A helical minibinder against the molybdopterin synthase catalytic subunit

The target is the bacterial molybdopterin synthase catalytic subunit: MVEARLTDQPLDVNALLRELQAPDNGAYLVFLGTVRNHHQGRAVECIFYEAYAQMALKELQRIAREVADQFNLAQLLIVHRVGLHKIGDASLAVVVGSHHRPAAYDASRLVVERIKKDVPIWKREFFSDGSVDWVLADKLVRSERA

The starting binder has 74 residues: MKTIEELEKEYRELFGEAQRLQDEEDRLKEEHNNAPKGSPRAKELEKKLEEVAQKIEPVFEKLVAVKEELEALQ

This is the structural model for those sequences.
């Protein structure tokens, strides 16, 4: 199964793993993007993920197909949650079932990189001081050190 | 007046511009974190950060407006 989804519901990793179970898989890899309690030294209270769903879903599905083809994967599932998130909530799940670990690691890394670069999903961060900022999805480059 | 196709193109262009500006902001923030506190370099970076922030806000406001127009047409 090679698929991408948008949802406004909490992500259920165990359910996603059950959808990808196959007896010939040697590894499962799960990446979870979660809401941190800070951004660039400021305390985050909550975030709201926004997307124009039709375009974001189309781009997520394109990424899933292209990465699965590149790494010859039969099992790749991408789920991005939109709407209001609390600290610690998962916003993104990338689940890979693979015969071998190297393909799973490489595919998972590339999916996350492509999502942050190409998928038009953005967020509002609500800080504990009452301020609100507009933020695109984080890049893989470490931009916070404090 | 605008078609869905025209609005989707505008949305992608605005998203790309927001991404470019935010990448620059992140780079400047990293440089600022590495600069000695209160130094001339740190003050220069603070000014650049203010300039970038002023460019970012209207881009996001326009992005929200285009998203709302697209949703109204769905």
């Amino acid at each position: 199964m090679v698929e991408a989804r948008l949802t406004d519901q909490p992500l259920d990793v165990n359910a996603l793993l059950r959808e990808l179970q196959a007896p010939d898989n040697g590894a499962y890899l799960v990446f979870l993007g979660t809401v941190r309690n800070h951004h660039q030294g400021r305390a985050v209270e909550c975030i709201f993920y926004e997307a124009y769903a039709q375009m974001a879903l189309k781009e997520l599905q394109r990424i899933a197909r292209e990465v699965a083809d590149q790494f010859n994967l039969a099992q790749l599932l991408i789920v991005h949650r939109v709407g209001l998130h609390k600290i610690g909530d998962a916003s993104l799940a990338v689940v890979v079932g693979s015969h071998h670990r190297p393909a799973a690691y490489d595919a998972s890394r590339l999916v996350v990189e492509r999502i942050k670069k190409d998928v038009p999903i953005w967020k509002r961060e609500f800080f504990s001081d009452g301020s609100v900022d507009w933020v695109l999805a984080d890049k893989l480059v470490r931009s916070e050190r404090a | 007046m605008k078609t869905i196709e025209e609005l989707e193109k505008e949305y992608r262009e605005l998203f790309g511009e927001a991404q470019r500006l935010q990448d620059e902001e992140d780079r400047l923030k990293e440089e600022h974190n590495n600069a000695p506190k209160g130094s001339p370099r740190a003050k220069e970076l603070e000014k650049k950060l203010e300039e970038v922030a002023q460019k970012i806000e209207p881009v996001f406001e326009k992005l929200v407006a285009v998203k709302e127009e697209l949703e109204a047409l769905q």

The binder lays two helices across a largely nonpolar patch formed by the target's Tyr52, Met55, Val119, Pro120, Trp122, Trp134 and Leu136. Polar target residues, including Gln40, Glu50 and Lys139, border it. All structures and outcomes here are computed predictions, untested by experiment. Each candidate carries several swaps in the binder and is compared with the parent, the best design so far.

The first candidate, E8R, Q19R, L70F and Q74Y, scores far below the parent. In the parent, Glu8 hydrogen-bonds to the target's Tyr52, Leu70 rests against the same ring, and Gln19 bonds to the target backbone at Lys116 and Lys117. Larger side chains may crowd these sites, but the candidate cannot be placed reliably, so the cause is uncertain.

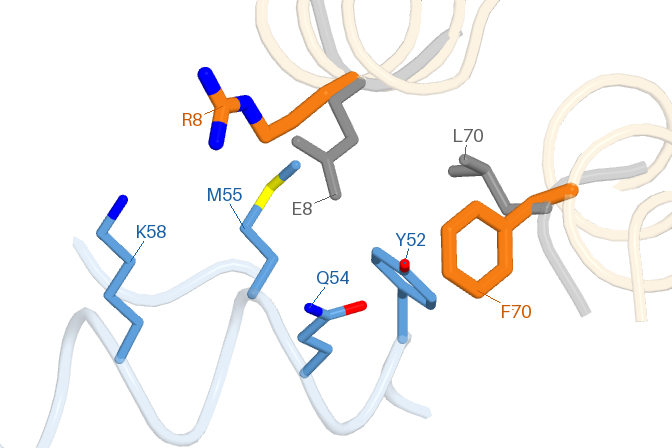
E8R and L70F, overlaid on the parent's pose near the target's Tyr52 and Met55, with old side chains gray, new ones orange and target residues blue. Dashes in these pictures mark polar contacts in a single prediction; the text follows the consensus of the predictions, so the two can differ.

With Q22S, K29E, E51A and V64E, predicted affinity is essentially unchanged, and the parent stays. Ser22 gives up the hydrogen bonds that glutamine makes to the target backbone at Trp134 and Leu136, and Glu29 lets go of the target's Gln40. The binder shifts, and its Gln74 gains a bond to the target's Gln54. The lost bonds appear dispensable or replaceable.

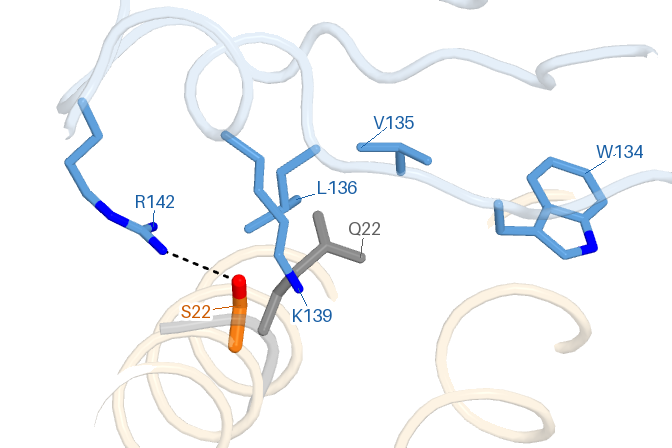
Q22S beside the target's Trp134, Val135 and Leu136.

Combining D23M, E30Y, L63F and L70F gives a far poorer predicted binder, with no dependable pose. Methionine cannot keep Asp23's salt bridge to the target's Lys139. The two leucines lie against the target's Trp122 and Tyr52, where rigid phenyl rings may not fit.

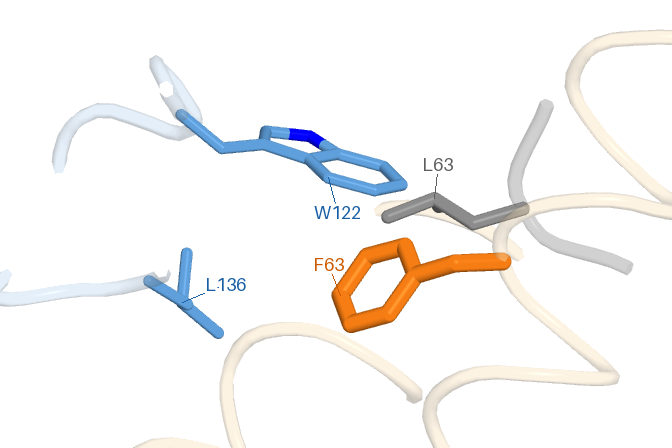
L63F with the target's Trp122 and Leu136.

R12P with K29R scores level with the parent and is not kept. Pro12 still touches the target's Met55 but loses the arginine's salt bridge to target Glu59, while Arg29 meets the target's Gln40 without a hydrogen bond. A new salt bridge from binder Asp23 to target Arg142 may compensate.

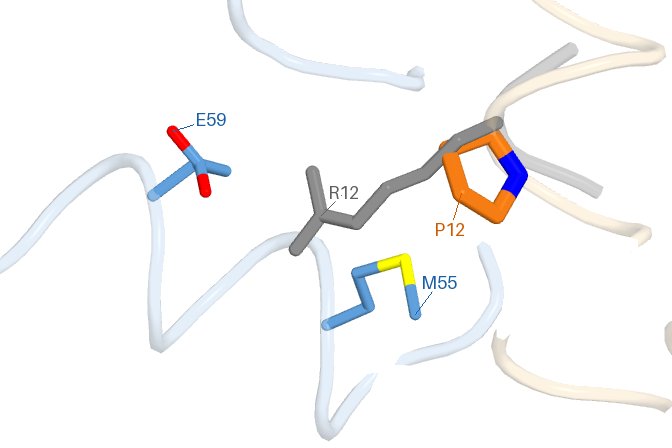
R12P near the target's Met55 and Glu59.

The pair F15W and E30R also leaves the modelled interface no better or worse. Trp15 retains phenylalanine's contacts with the target's Val119, Pro120 and Leu136 and extends to Lys117 and Asp118, while Arg30 reaches the target's Ala146. There seems to be room for a larger aromatic ring, but neither swap is adopted.

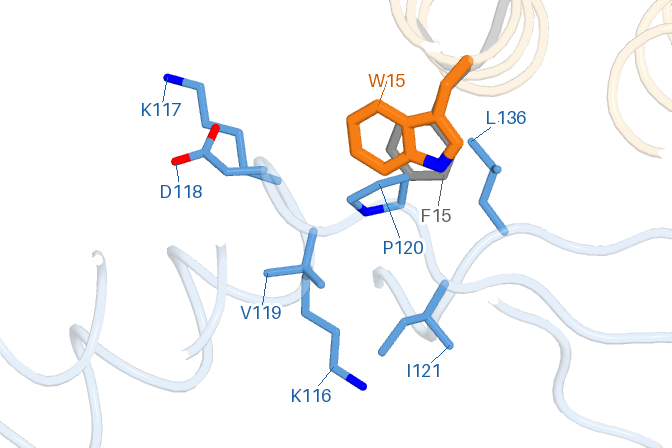
F15W against the target's Lys116 to Ile121 and Leu136.

I4W, A18D, Q22E and E71N together are expected to reduce affinity sharply. No convincing complex emerges. Asp18 would bring a charge near the target's nonpolar Leu136, and Glu22, unlike glutamine, cannot donate a hydrogen bond to a backbone carbonyl. Either could contribute.

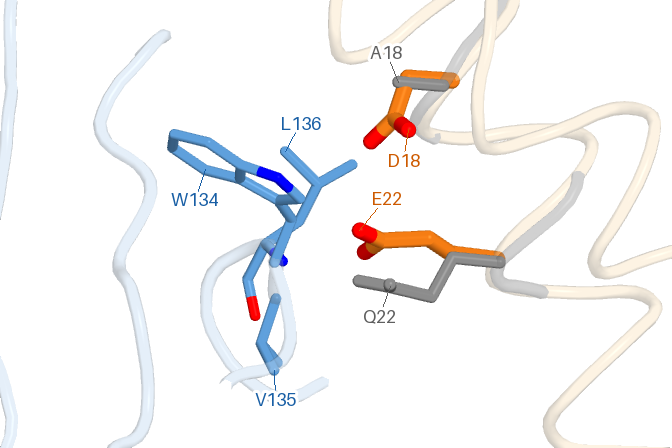
Q22E and A18D, overlaid on the parent's pose beside the target's Trp134 to Leu136.

The candidate with I4T, A18V, Q22E and D23H scores below the parent. Glu22 loses the bonds to the target backbone, and His23 loses the salt bridge to target Lys139. As the binder moves, its Phe15 leaves the target's Leu136 and its Phe60 leaves Trp134. Since serine is tolerated at position 22, the new charge and disturbed packing are likelier causes than the missing bonds alone.

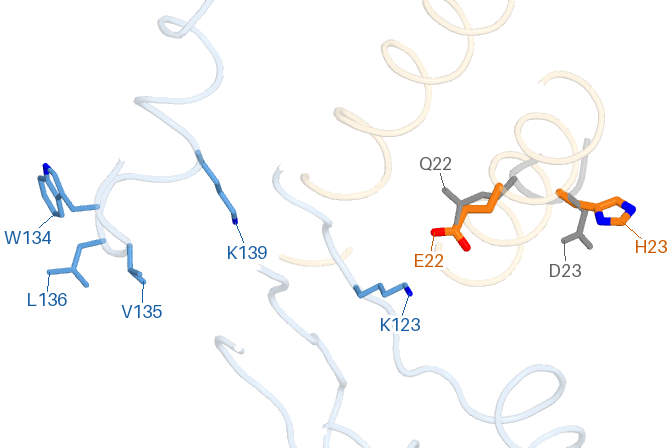
Q22E and D23H with the target's Lys123, Trp134 to Leu136 and Lys139.

Under Y11D, K29R, F60V and Q74E, the modelled interface deteriorates severely, leaving no trustworthy pose. The parent's Tyr11 covers the target's Tyr52, Met55 and Pro120, and its Phe60 covers Trp134 and Leu136. A short carboxylate and a small valine probably leave much of this surface bare.

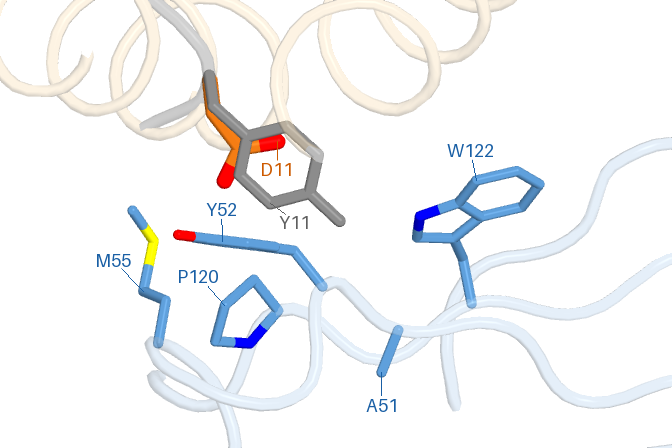
Y11D, overlaid on the parent's pose near the target's Tyr52, Met55 and Pro120.

I56K with F60M is expected to enhance affinity, and this candidate becomes the parent. Ile56 makes no lasting contact, whereas Lys56 hydrogen-bonds to the backbone of the target's Trp134. Flexible Met60 keeps the contacts with target Trp134 and Leu136 and adds Trp122. Either gain may outweigh the loss of binder Gln22's bond to Trp134 and binder Lys67's salt bridge to target Glu50.

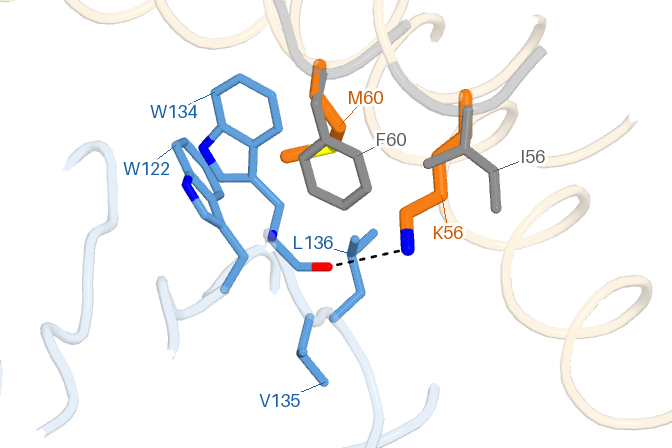
F60M and I56K by the target's Trp122, Trp134 and Leu136.

F15K and L70I yield a much poorer predicted binder that finds no settled position. Phe15 now lies against the target's Val119, Pro120, Trp122 and Leu136, an unfavorable setting for lysine's charge. Isoleucine's different branching may also fit the target's Tyr52 less well than leucine does.

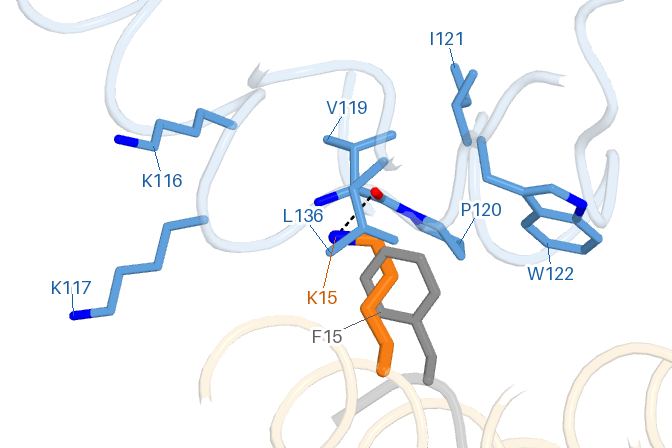
F15K among the target's Val119, Pro120, Trp122 and Leu136.

The set F15I, Q19Y, L63Y and E71D scores far below the parent, with its placement unresolved. Ile15 is nonpolar but lacks a ring's broad face. Tyr19 removes the amide that bonds to the target backbone, and Tyr63 adds bulk against the target's Trp122. These effects cannot be separated.

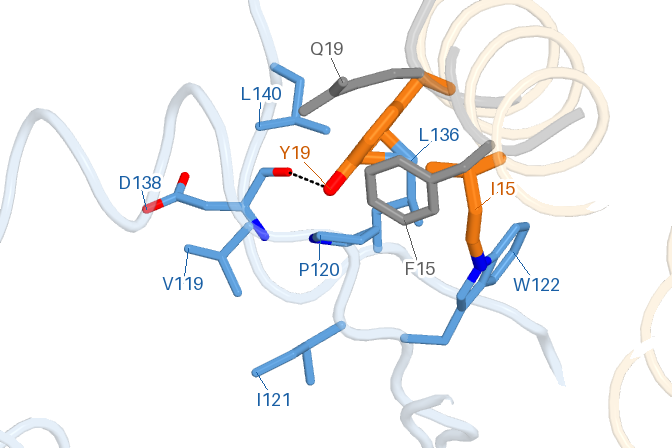
Q19Y and F15I near the target's Val119 to Trp122 and Leu136.

With K9A, Y11H, Q22S and D23A, the modelled interface improves, and all four swaps are carried forward. His11 keeps a ring against the target's Met55, Pro120 and Trp122, but gives up tyrosine's backbone hydrogen bonds and its contact with target Tyr52, which binder Glu71 now leans on. Ala23 forfeits the salt bridge to target Lys139, Ser22 only grazes the target, and Ala9 makes no steady contact. The contacts do not readily explain the gain, though the alanines may stabilize the first helix.

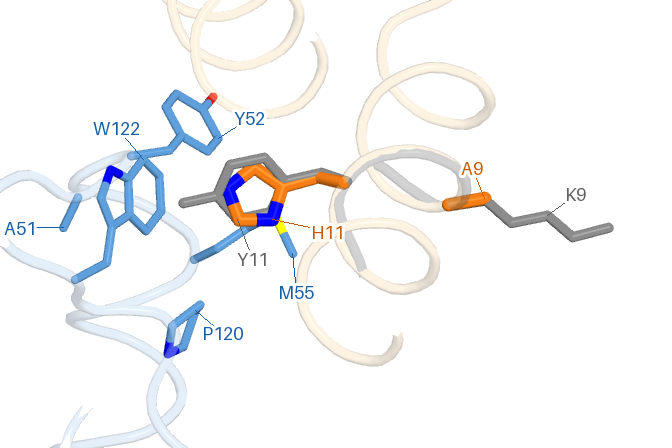
Y11H and K9A, with the target's Tyr52, Met55, Pro120 and Trp122.

M1G, Q54A, P58A and V64E produce a better predicted binder, which becomes the parent. Only position 64 touches the target. Glutamate preserves valine's packing on target Trp134 and adds a hydrogen bond to Trp122, despite the like charge of target Glu50 nearby. Replacing the binder's Pro58 may also steady the second helix. V64E appeared earlier, without this bond, in a candidate that made no gain, so its value may depend on context.

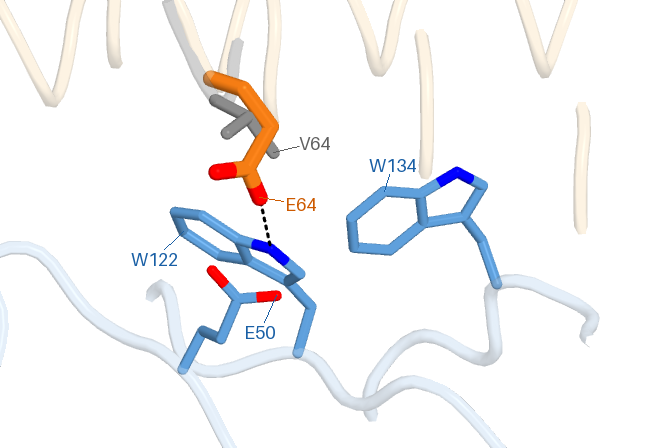
V64E with the target's Glu50, Trp122 and Trp134.

F15M, K56Y, E64D and Q74H are expected to reduce affinity greatly, and the pose becomes uncertain. Met15 removes the central aromatic ring, and Tyr56 replaces the amine that bonds to the target backbone. Asp64 keeps its charge near the target's Glu50 but may be too short to reach Trp122.

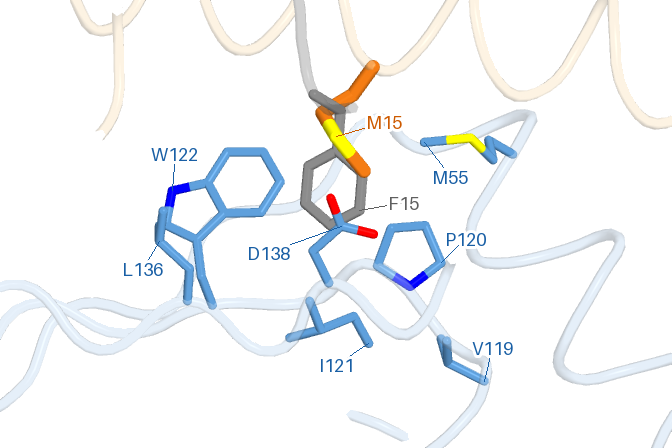
F15M near the target's Val119, Pro120, Trp122 and Leu136.

The candidate carrying H11Y, A42S, M60F and E64L is a poorer predicted binder. Tyr11 regains its bond to the backbone of target Tyr52, and Phe60 reaches target Leu136. However, Leu64 cannot hydrogen-bond to the target's Trp122, binder Phe15 loses touch with that ring, and binder Asp26 releases target Gln40. The restored contacts apparently do not make up for these losses.

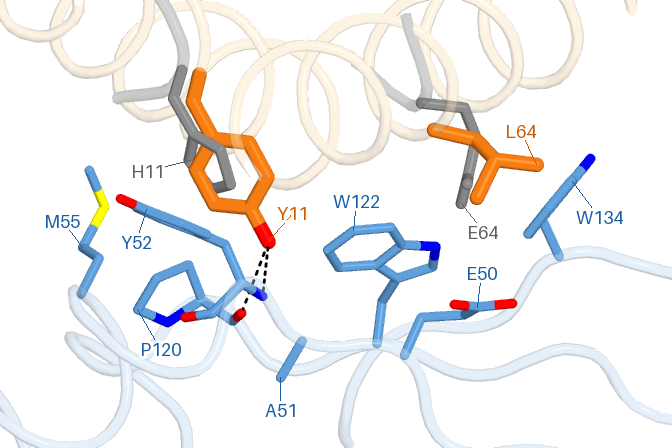
H11Y and E64L with the target's Glu50, Tyr52, Trp122 and Trp134.

With F15V, A18L, D26N and E64W, the modelled interface deteriorates badly and no reliable pose remains. Val15 probably underfills its site, while Leu18 and Trp64 may crowd the target's Leu136 and Trp134. Neutral Asn26 cannot keep the salt bridge that Asp26 now makes to target Lys139.

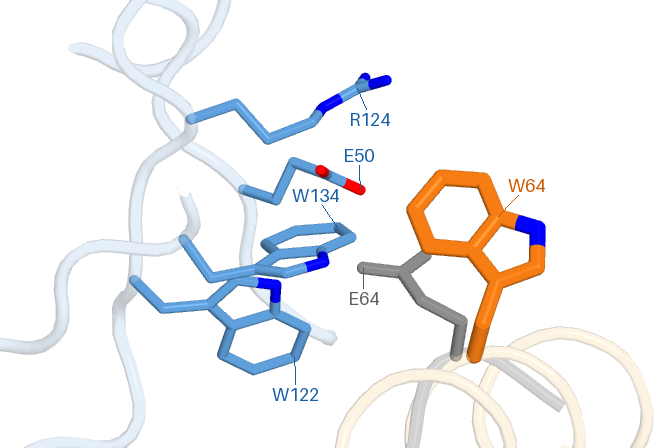
E64W, overlaid on the parent's pose near the target's Glu50, Trp122, Arg124 and Trp134.

The best design therefore combines M1G, K9A, Y11H, Q22S, D23A, Q54A, I56K, P58A, F60M and V64E. It scores far above the start, and its interface is predicted with confidence.

Its sequence is: GKTIEELEAEHRELFGEAQRLSAEEDRLKEEHNNAPKGSPRAKELEKKLEEVAAKKEAVMEKLEAVKEELEALQ

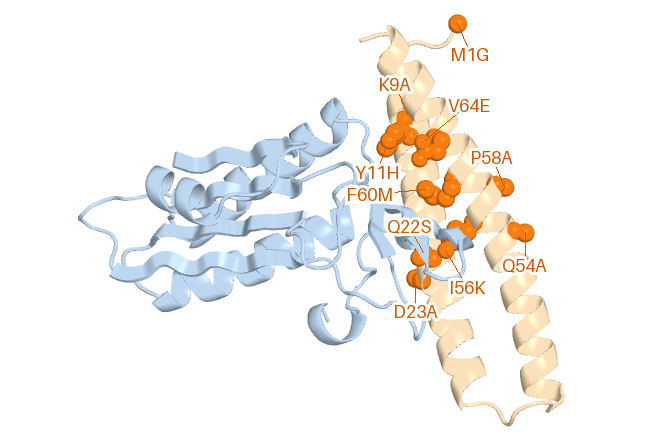
The final complex, with the target pale blue, the binder pale orange and side chains that differ from the start as orange spheres.

Because swaps always come in groups, the lessons for single positions are inferences. The predictions favor an aromatic ring at binder position 15, over the target's Val119, Pro120, Trp122 and Leu136. Phenylalanine or tryptophan serves, whereas every candidate with a nonaromatic residue there scores far lower. They also favor a compact ring such as histidine at 11, methionine at 60 against the target's two tryptophans, and leucine at 63 and 70, against target Trp122 and Tyr52.

Around this core, the favored binder residues are polar ones that reach a partner on the target: Gln19 and Lys56 to the backbone, Glu64 to Trp122, and Asp26 to Gln40 and Lys139. Positions 22 and 23 can be small and neutral, and the salt bridges from 12, 23 and 67 appear expendable. The predictions argue against charge at 11, 15, 18 or 22, and against bulky rings at 19, 63, 64 or 70.